The starting design is a nanobody that lays its three binding loops against a YdhG-like domain-containing protein.

Target: MTVNSIAEYIDQYDGEVQQRLLTVYELIRSAAPHTAVESISWRMPTFKLDTEPLFFFTAAKRHISFYPTAEVIAHFDSDLDGYGTTEHAIQFPHNAPLPIELIRQIIDWRLQQLPSGNS

Starting nanobody: QVQLQESGGGLVQPGGSLRLSCAASGSISSVLLYGWYRQAPGKQREPVAISYPDGSIYYAEPVKGRFTISRDNAQNKVYLQMNSLKPEDTAVYYCWLMNSYYFRESWGQGTQVTVSS

In silico complex, binder last:
């Protein structure tokens, strides 16, 4: 089935996983500028600003995968002790609480790195 | 920034095969996504095959079972094996990747594939 929006993507899940996806979505949406565009790109929930991807996130069987860029992951290395990380993603296990404040700090850091919107 | 250079395109009869190759100027072991797109005349560029970080692969429906993506990390190359080619596969094929660092995309210049009897 083709999924055309983040809402449709999230609707494919139920229970705790759906609520965790909603939480990640809301954390990004509330921090991102109103001009940031939500979409499904490369079959992943995506936020973009000025056509540039800011974040991806997905649900896996045992975790949420959050993609804030490798540079951001490296910056938060010591704060991510206790979570699975790859070069690409932070993994938030479904069987543990989402670290809301840490996720917000990661989102805010990524957003602060963006170039000014005016020339 | 990784530069991509395609090779292996050309003219082939229906039912034939081609193997596209894409040489990358740097390591591809850490890219987030990589794959192939194509653009037929008068149409929008479309994904043909995309490899994801979890090892799964997307293939466009018209090419499933006929096309196979692969890569060689030691040589920094990505391949597209195209079998049972049809006239509707005629397009410019582009190698593409997205790195994990800042989500930058890199595109090759494209290679023409023409399937004609």
């Amino acid at each position: 089935m083709t999924v055309n929006s983040i809402a449709e993507y999230i609707d494919q899940y139920d229970g705790e996983v759906q609520q965790r996806l909603l939480t990640v979505y809301e954390l990004i949406r509330s921090a991102a500028p109103h001009t940031a565009v939500e979409s499904i790109s490369w079959r992943m929930p995506t936020f973009k600003l000025d056509t540039e991807p800011l974040f991806f996130f997905t649900a896996a069987k045992r975790h949420i995968s959050f993609y804030p860029t490798a540079e951001v992951i490296a910056h938060f290395d010591s704060d991510l002790d206790g979570y699975g990380t790859t070069e690409h993603a932070i993994q938030f296990p479904h069987n543990a609480p989402l670290p809301i404040e840490l996720i917000r700090q990661i989102i805010d850091w990524r957003l602060q790195q963006l170039p000014s919107g005016n020339s | 920034q990784v530069q991509l250079q395609e090779s292996g395109g050309g003219l082939v009869q229906p039912g034939g095969s081609l193997r596209l190759s894409c040489a990358a100027s740097g390591s591809i072991s850490s890219v987030l996504l990589y794959g192939w797109y194509r653009q037929a005349p008068g149409k929008q560029r479309e994904p043909v095959a995309i490899s994801y970080p979890d090892g799964s692969i997307y293939y466009a429906e018209p090419v499933k079972g006929r096309f196979t993506i692969s890569r060689d990390n030691a040589q920094n190359k990505v391949y597209l094996q195209m079998n049972s080619l049809k006239p509707e596969d005629t397009a410019v094929y582009y190698c593409w990747l997205m790195n994990s660092y800042y989500f930058r995309e890199s595109w090759g210049q494209g290679t023409q594939v023409t399937v004609s009897s």

Numbering runs sequentially along each chain, without an antibody scheme. The binder's Leu33, Tyr52, Trp96, Met98 and Glu105 gather around target Trp42, to which its framework Tyr37 hydrogen-bonds. Binder Phe103 covers a neighbouring, largely hydrophobic patch, while binder Ser100 hydrogen-bonds to target Ala70 and His88.

All structures and binding effects here are computed, not measured. Each candidate alters the binder and is compared with the current lead, initially the starting design; only substitutions in a new lead carry forward.

## Candidate 1

Ser30 grazes target Glu87 and His88, and Tyr101 grazes target Ala70 and Glu71. What do Ser30→Ala and Tyr101→Ile do?

Prediction: Binding is expected to stay about the same. Both replacements also only brush the target, suggesting that little is gained or lost.

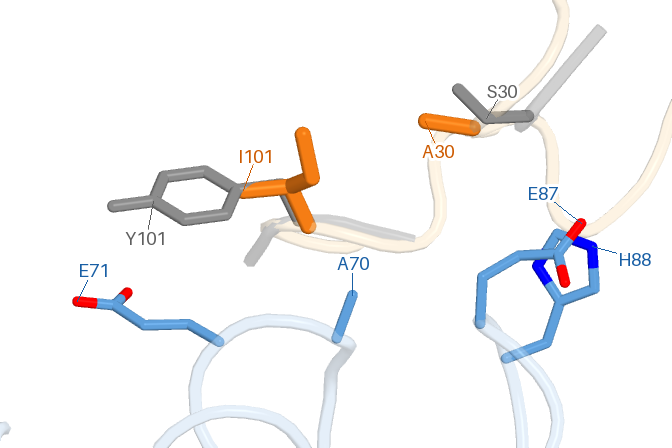
Ser30→Ala and Tyr101→Ile near target Ala70, Glu71, Glu87 and His88, with old side chains gray, new ones orange and target residues blue. Only one of the repeated predictions is pictured each time, with dashes for its possible hydrogen bonds; the discussion ignores those that don't recur across predictions.

## Candidate 2

Ser30 is peripheral, while Phe103 contacts target Pro53, Leu54, Phe56, Tyr67, Pro68 and Thr69. What follows from Ser30→Ile with Phe103→Ile?

Prediction: This is expected to be a much weaker binder, with no reliable placement on the target. Isoleucine probably cannot cover the patch as a flat ring does, though either substitution could contribute.

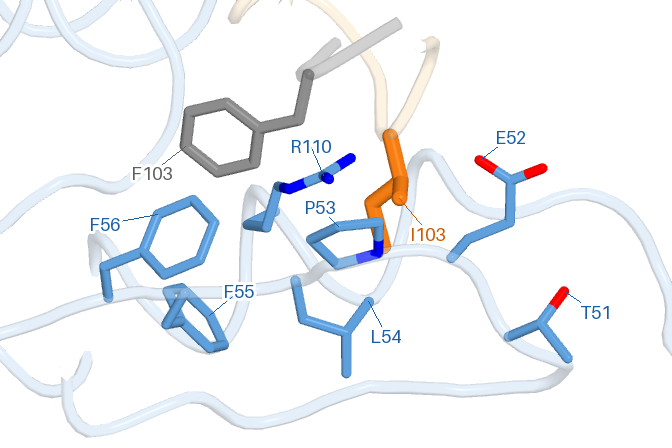
Phe103→Ile, overlaid on the lead's pose, near target Pro53, Leu54 and Phe56.

## Candidate 3

Binder Pro53 rests on target Tyr67, and Tyr101 skims target Ala70 and Glu71. How do Pro53→Thr and Tyr101→His fare?

Prediction: No real change is expected. Thr53 meets target His88 instead, His101 hydrogen-bonds to target Glu71, and binder Tyr102 settles against that glutamate. These added contacts bring no evident benefit.

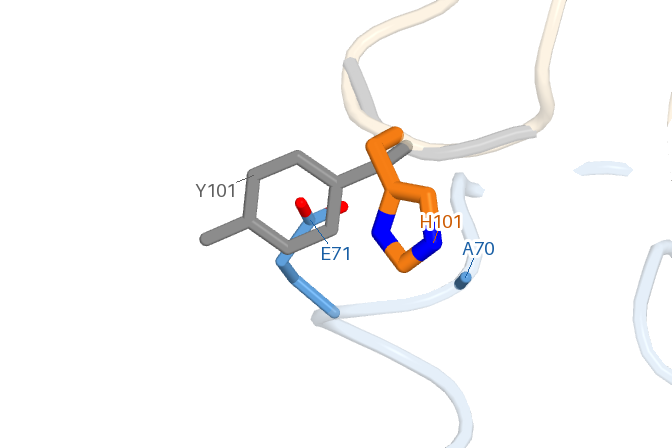
Tyr101→His beside target Ala70 and Glu71.

## Candidate 4

Tyr102 brushes target Glu71, and Phe103 covers the hydrophobic patch. What about Tyr102→Phe with Phe103→His?

Prediction: A weaker binder is expected. Phe102 leans on target Glu71. His103 hydrogen-bonds to the backbone of target Pro53 but loses target Leu54 and Pro68, so a smaller, polar ring may suit this patch less well.

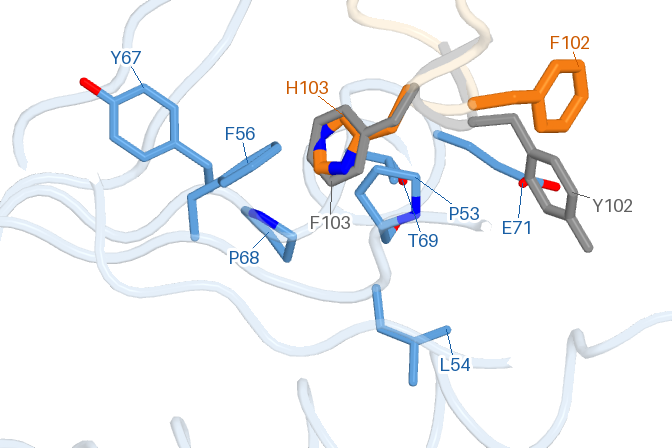
Tyr102→Phe and Phe103→His among target Pro53, Phe56, Tyr67 and Glu71.

## Candidate 5

Ser100 bonds to target Ala70 and His88, while Tyr101 lies near target Glu71. What is the effect of Ser100→Leu and Tyr101→Glu?

Prediction: The candidate is expected to bind much more weakly, and its position is uncertain. Leucine lacks serine's hydroxyl, and Glu101 may repel target Glu71.

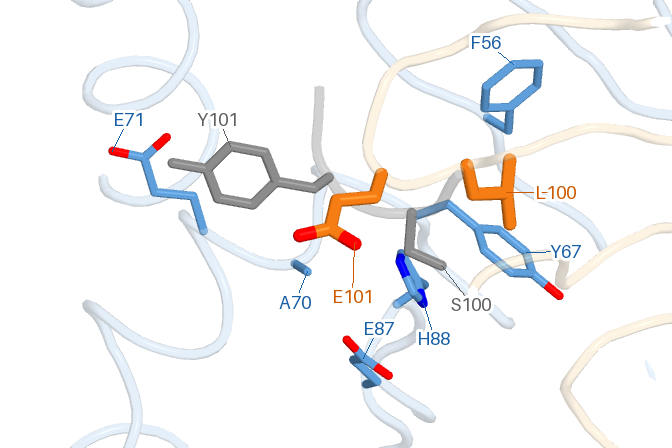
Ser100→Leu and Tyr101→Glu near target Ala70, Glu71 and His88.

## Candidate 6

From those same contacts, where do Ser100→Thr and Tyr101→Ser take the design?

Prediction: It is expected to roughly match the current lead. Thr100 keeps the backbone bond to target Ala70 and touches target His88 without hydrogen-bonding to it. Ser101 bonds to target Glu71, perhaps compensating.

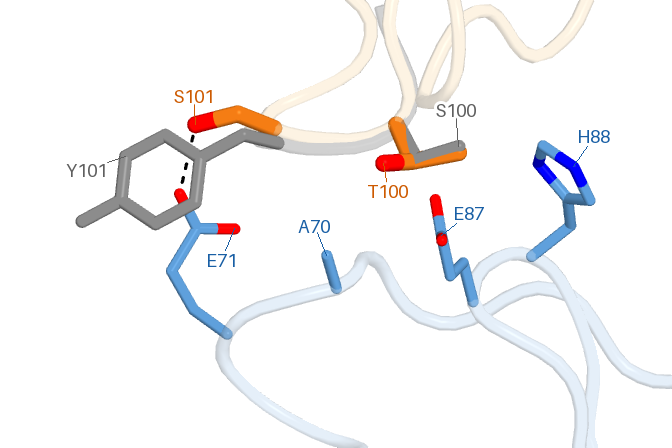
Ser100→Thr and Tyr101→Ser beside target Ala70, Glu71 and His88.

## Candidate 7

Tyr52 lies against target Trp42 and bonds to its backbone; Ser100 holds target Ala70 and His88. What comes of Tyr52→Leu with Ser100→Leu?

Prediction: The pair is expected to make a weaker binder. Leu52 touches target Trp42 and Arg43. Leu100 shifts onto target Met44, Phe56 and Tyr67, and binder Leu32 loses the latter two. Lost hydrogen bonds and crowding may both matter.

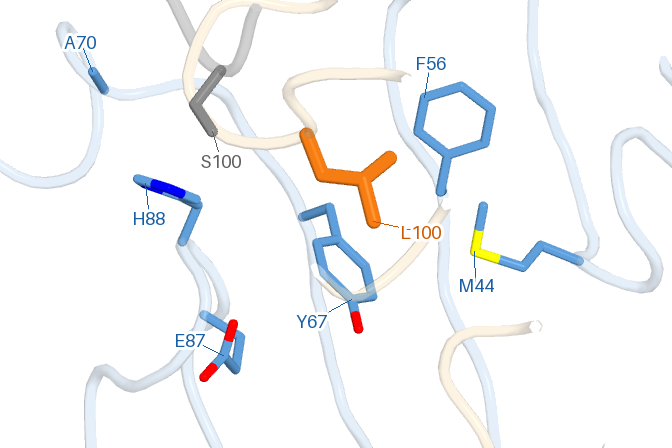
Ser100→Leu among target Met44, Phe56, Tyr67 and His88.

## Candidate 8

Ile50 only grazes target Trp42, whereas Tyr52 contacts and bonds to it. How do Ile50→Phe and Tyr52→Arg compare?

Prediction: This is expected to be a stronger binder, and it becomes the current lead. Phe50 lies against target Trp42 and Arg43, Arg52 contacts target Arg43, and binder Pro53 gains target Met44. The larger ring plausibly fills spare space, though neither substitution is tested alone.

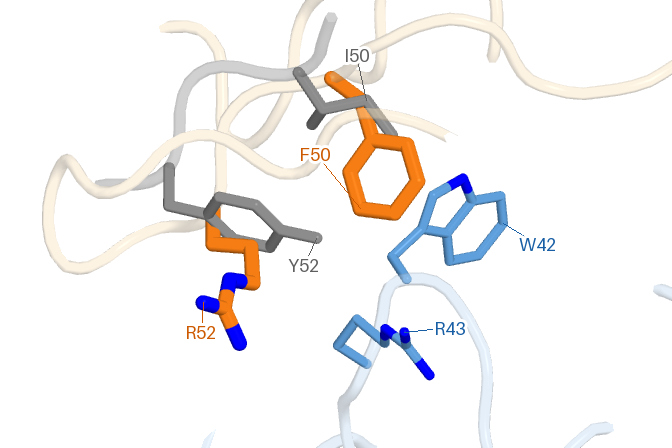
Ile50→Phe and Tyr52→Arg beside target Trp42 and Arg43.

## Candidate 9

Tyr58 rests on target Arg43. Tyr101 now touches target Ala70 and shares a backbone bond with target Glu71. What do Tyr58→Arg and Tyr101→Arg bring?

Prediction: A stronger binder is expected, and both substitutions join the lead. Arg101 keeps that bond, lies against target Glu71 and adds a backbone hydrogen bond with target Thr69. Positive charge near the glutamate may outweigh any repulsion between Arg58 and target Arg43.

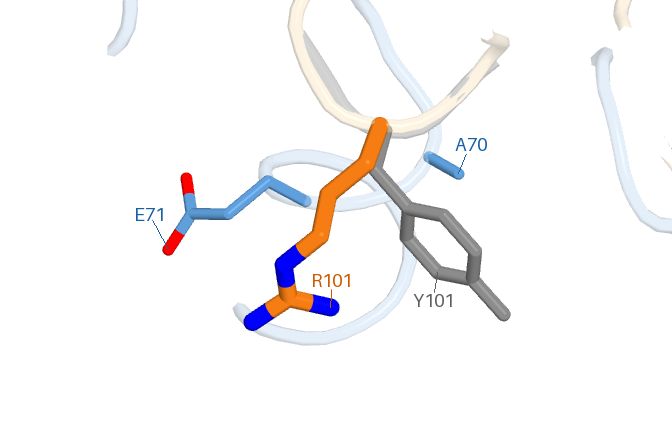
Tyr101→Arg beside target Ala70 and Glu71.

## Candidate 10

Leu32 contacts target Phe56, Tyr67 and His88, and binder Pro53 contacts target Met44 and Tyr67. What happens with Leu32→Phe and Pro53→Ser?

Prediction: Much weaker binding is expected. Phe32 adds target Met44 and Ser53 hydrogen-bonds to target Tyr67, while binder Ser100 loses its packing against target His88. Crowding or a looser loop is possible, but the contacts do not explain so large a drop.

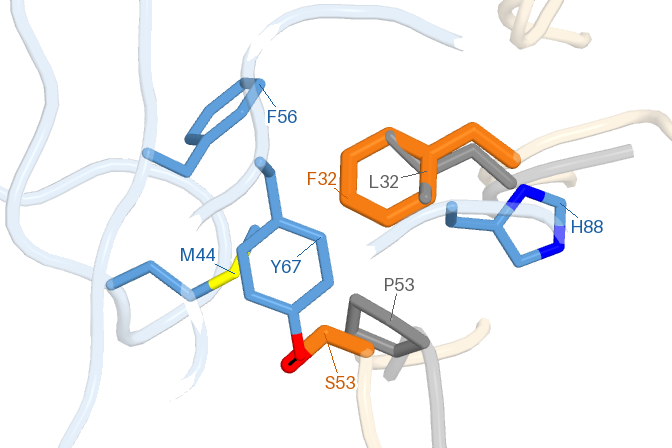
Leu32→Phe and Pro53→Ser among target Met44, Phe56, Tyr67 and His88.

## Candidate 11

Leu32 sits among the target's aromatic rings, and Glu105 now just brushes target Trp42. How do Leu32→Arg and Glu105→Trp fare?

Prediction: The result is expected to be a far weaker binder, with no dependable pose. Burying a charge at 32 is probably costly, and the tryptophan may not fit.

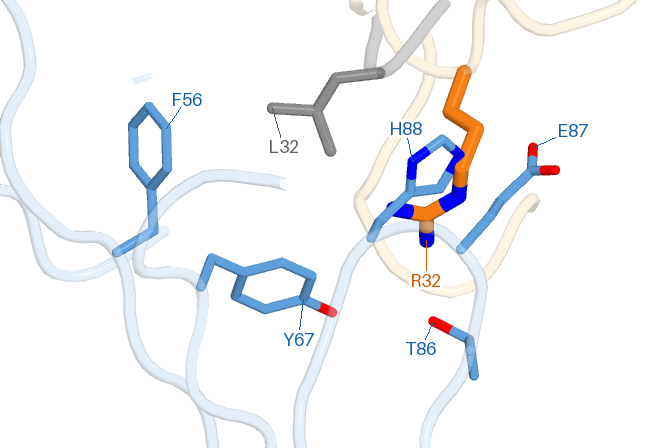
Leu32→Arg, overlaid on the lead's pose, near target Phe56, Tyr67 and His88.

## Candidate 12

Phe50 and Trp96 both contact target Trp42, and Phe50 also reaches target Arg43. What follows from Phe50→Leu with Trp96→Phe?

Prediction: This candidate is expected to be a much weaker binder. Phe96 still meets target Trp42, but Leu50 hardly reaches it, and binder Arg101 loses its backbone bond to target Glu71. Smaller side chains probably leave the tryptophan poorly enclosed.

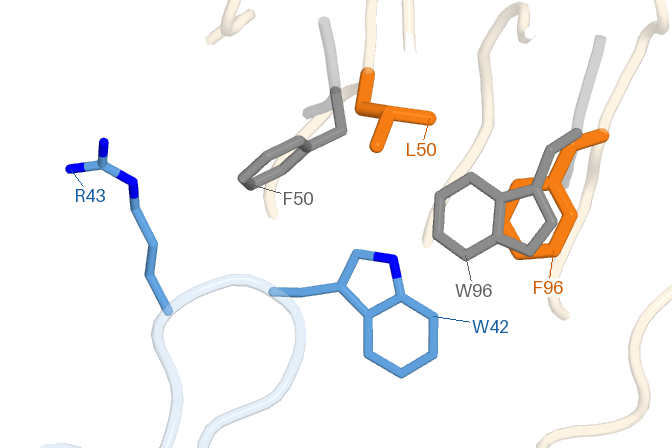
Phe50→Leu and Trp96→Phe beside target Trp42 and Arg43.

## Candidate 13

Phe50 covers target Trp42 and Arg43, while Met98 lies against target Trp42 and Phe56. What about Phe50→Ile with Met98→Trp?

Prediction: Binding is expected to be far weaker, and no convincing pose emerges. The starting design accommodates Ile50, so suspicion falls more on a rigid, bulky tryptophan replacing flexible methionine.

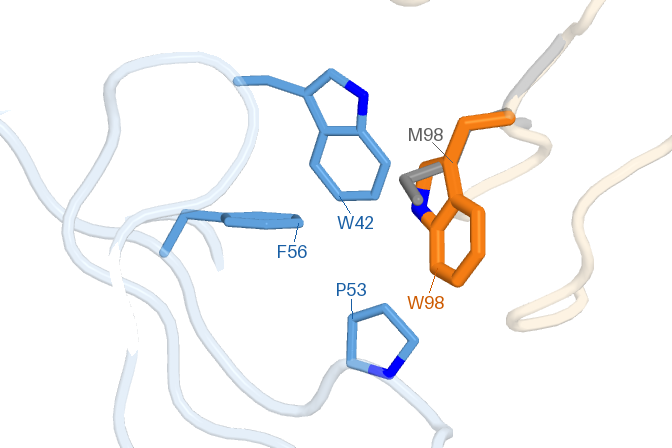
Met98→Trp, overlaid on the lead's pose, near target Trp42, Pro53 and Phe56.

## Candidate 14

Leu33 contacts target Trp42, and Tyr102 rests on target Glu71. What do Leu33→Phe and Tyr102→Arg do?

Prediction: Together they are expected to give a stronger binder, which becomes the current lead. Phe33 spans target Trp42, Met44 and Phe56. Arg102 and binder Arg101 both form salt bridges with target Glu71, and binder Arg52 bonds to the backbone of target Trp42. Fuller packing and charge pairing may both help.

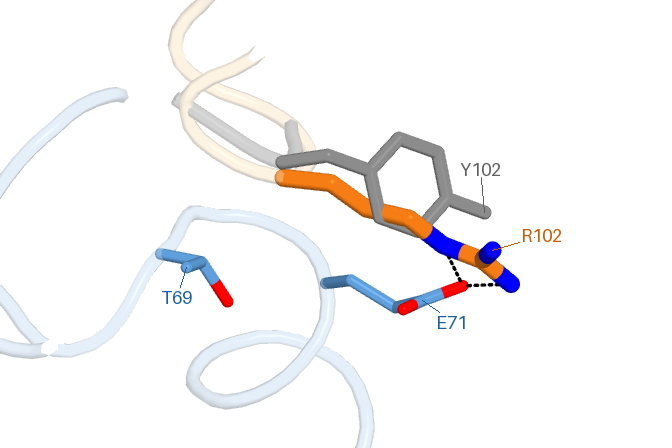
Tyr102→Arg beside target Thr69 and Glu71.

## Candidate 15

Leu32 and Phe103 both touch target Phe56 and Tyr67. What is the effect of Leu32→Met with Phe103→Thr?

Prediction: A far weaker binder is expected, without a trustworthy pose. Small, polar threonine probably leaves the hydrophobic patch uncovered, although Met32 may share the blame.

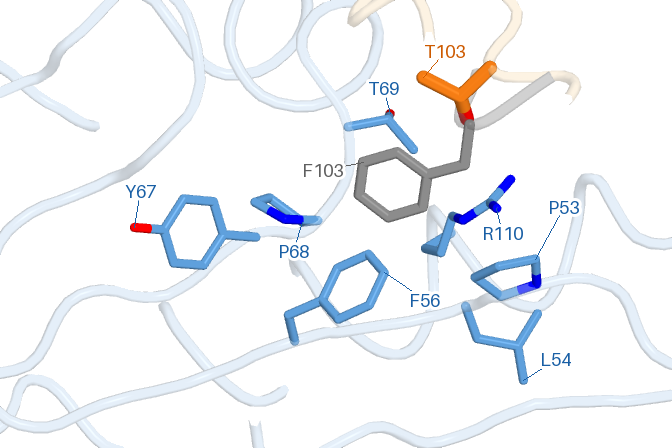
Phe103→Thr, overlaid on the lead's pose, near target Pro53, Leu54, Phe56 and Tyr67.

## Candidate 16

Ser29 grazes target Glu87. Ser100 bonds to target His88 and the backbones of target Ala70 and Glu87. How do Ser29→Ala and Ser100→Asp compare?

Prediction: The design is expected to bind much more weakly. Ala29 makes no lasting contact, and binder Leu32 loses target Tyr67. Asp100 bonds to target Ala70 and His88 but not Glu87; its negative charge may be unwelcome between target Glu71 and Glu87.

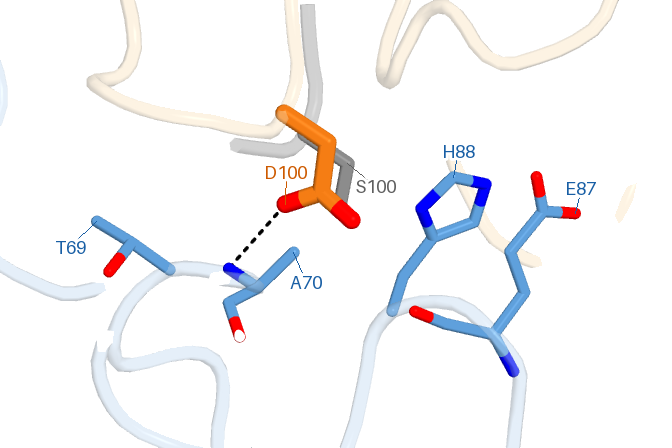
Ser100→Asp among target Thr69, Ala70, Glu87 and His88.

## Candidate 17

Ser30 skims target Glu87 and His88, while Arg52 bonds to the backbones of target Trp42 and Arg43. What comes of Ser30→Thr with Arg52→Phe?

Prediction: This is expected to be a much weaker binder. Thr30 remains peripheral. Phe52 touches target Trp42 and Arg43 but cannot donate side-chain hydrogen bonds, and binder Tyr37 and Tyr59 also lose their bonds to that loop. The disrupted network is the likely cause.

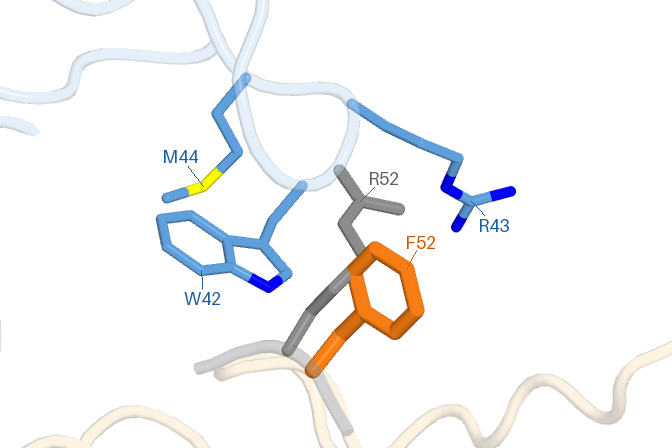
Arg52→Phe beside target Trp42, Arg43 and Met44.

## What the target wants

Candidate 14 is the best overall, carrying Leu33→Phe, Ile50→Phe, Tyr52→Arg, Tyr58→Arg, Tyr101→Arg and Tyr102→Arg. It is expected to be a much stronger binder than the start, with a confidently modelled interface.

Final nanobody: QVQLQESGGGLVQPGGSLRLSCAASGSISSVLFYGWYRQAPGKQREPVAFSRPDGSIRYAEPVKGRFTISRDNAQNKVYLQMNSLKPEDTAVYYCWLMNSRRFRESWGQGTQVTVSS

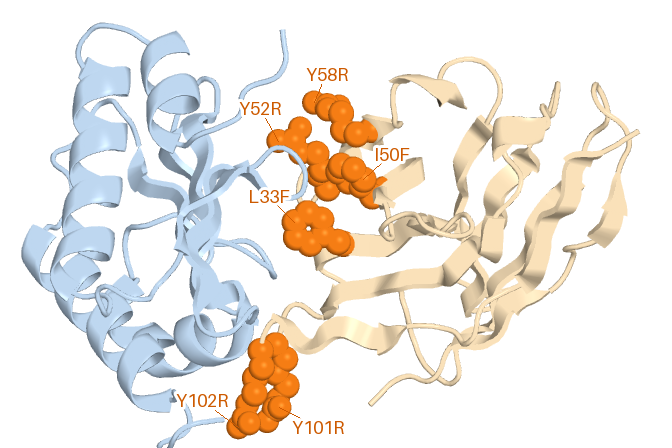
The final complex, with the target pale blue, the binder pale orange and side chains that differ from the start as orange spheres.

Because substitutions come in pairs, individual preferences are inferences. Around target Trp42, the predictions favor aromatic binder residues at 33, 50 and 96, flexible Met98, and a hydrogen-bond donor at 52 that reaches the target backbone. On the patch around target Phe56 and Tyr67, they favor keeping Phe103 and Leu32. Near target His88 they favor a small, neutral residue at 100, serine or threonine, and beside target Glu71, arginines at 101 and 102.

They disfavor smaller or polar replacements for Phe103, acidic residues at 100 or 101, leucine at 100, and extra bulk at 32 or 98. Added contacts alone do not ensure stronger predicted binding.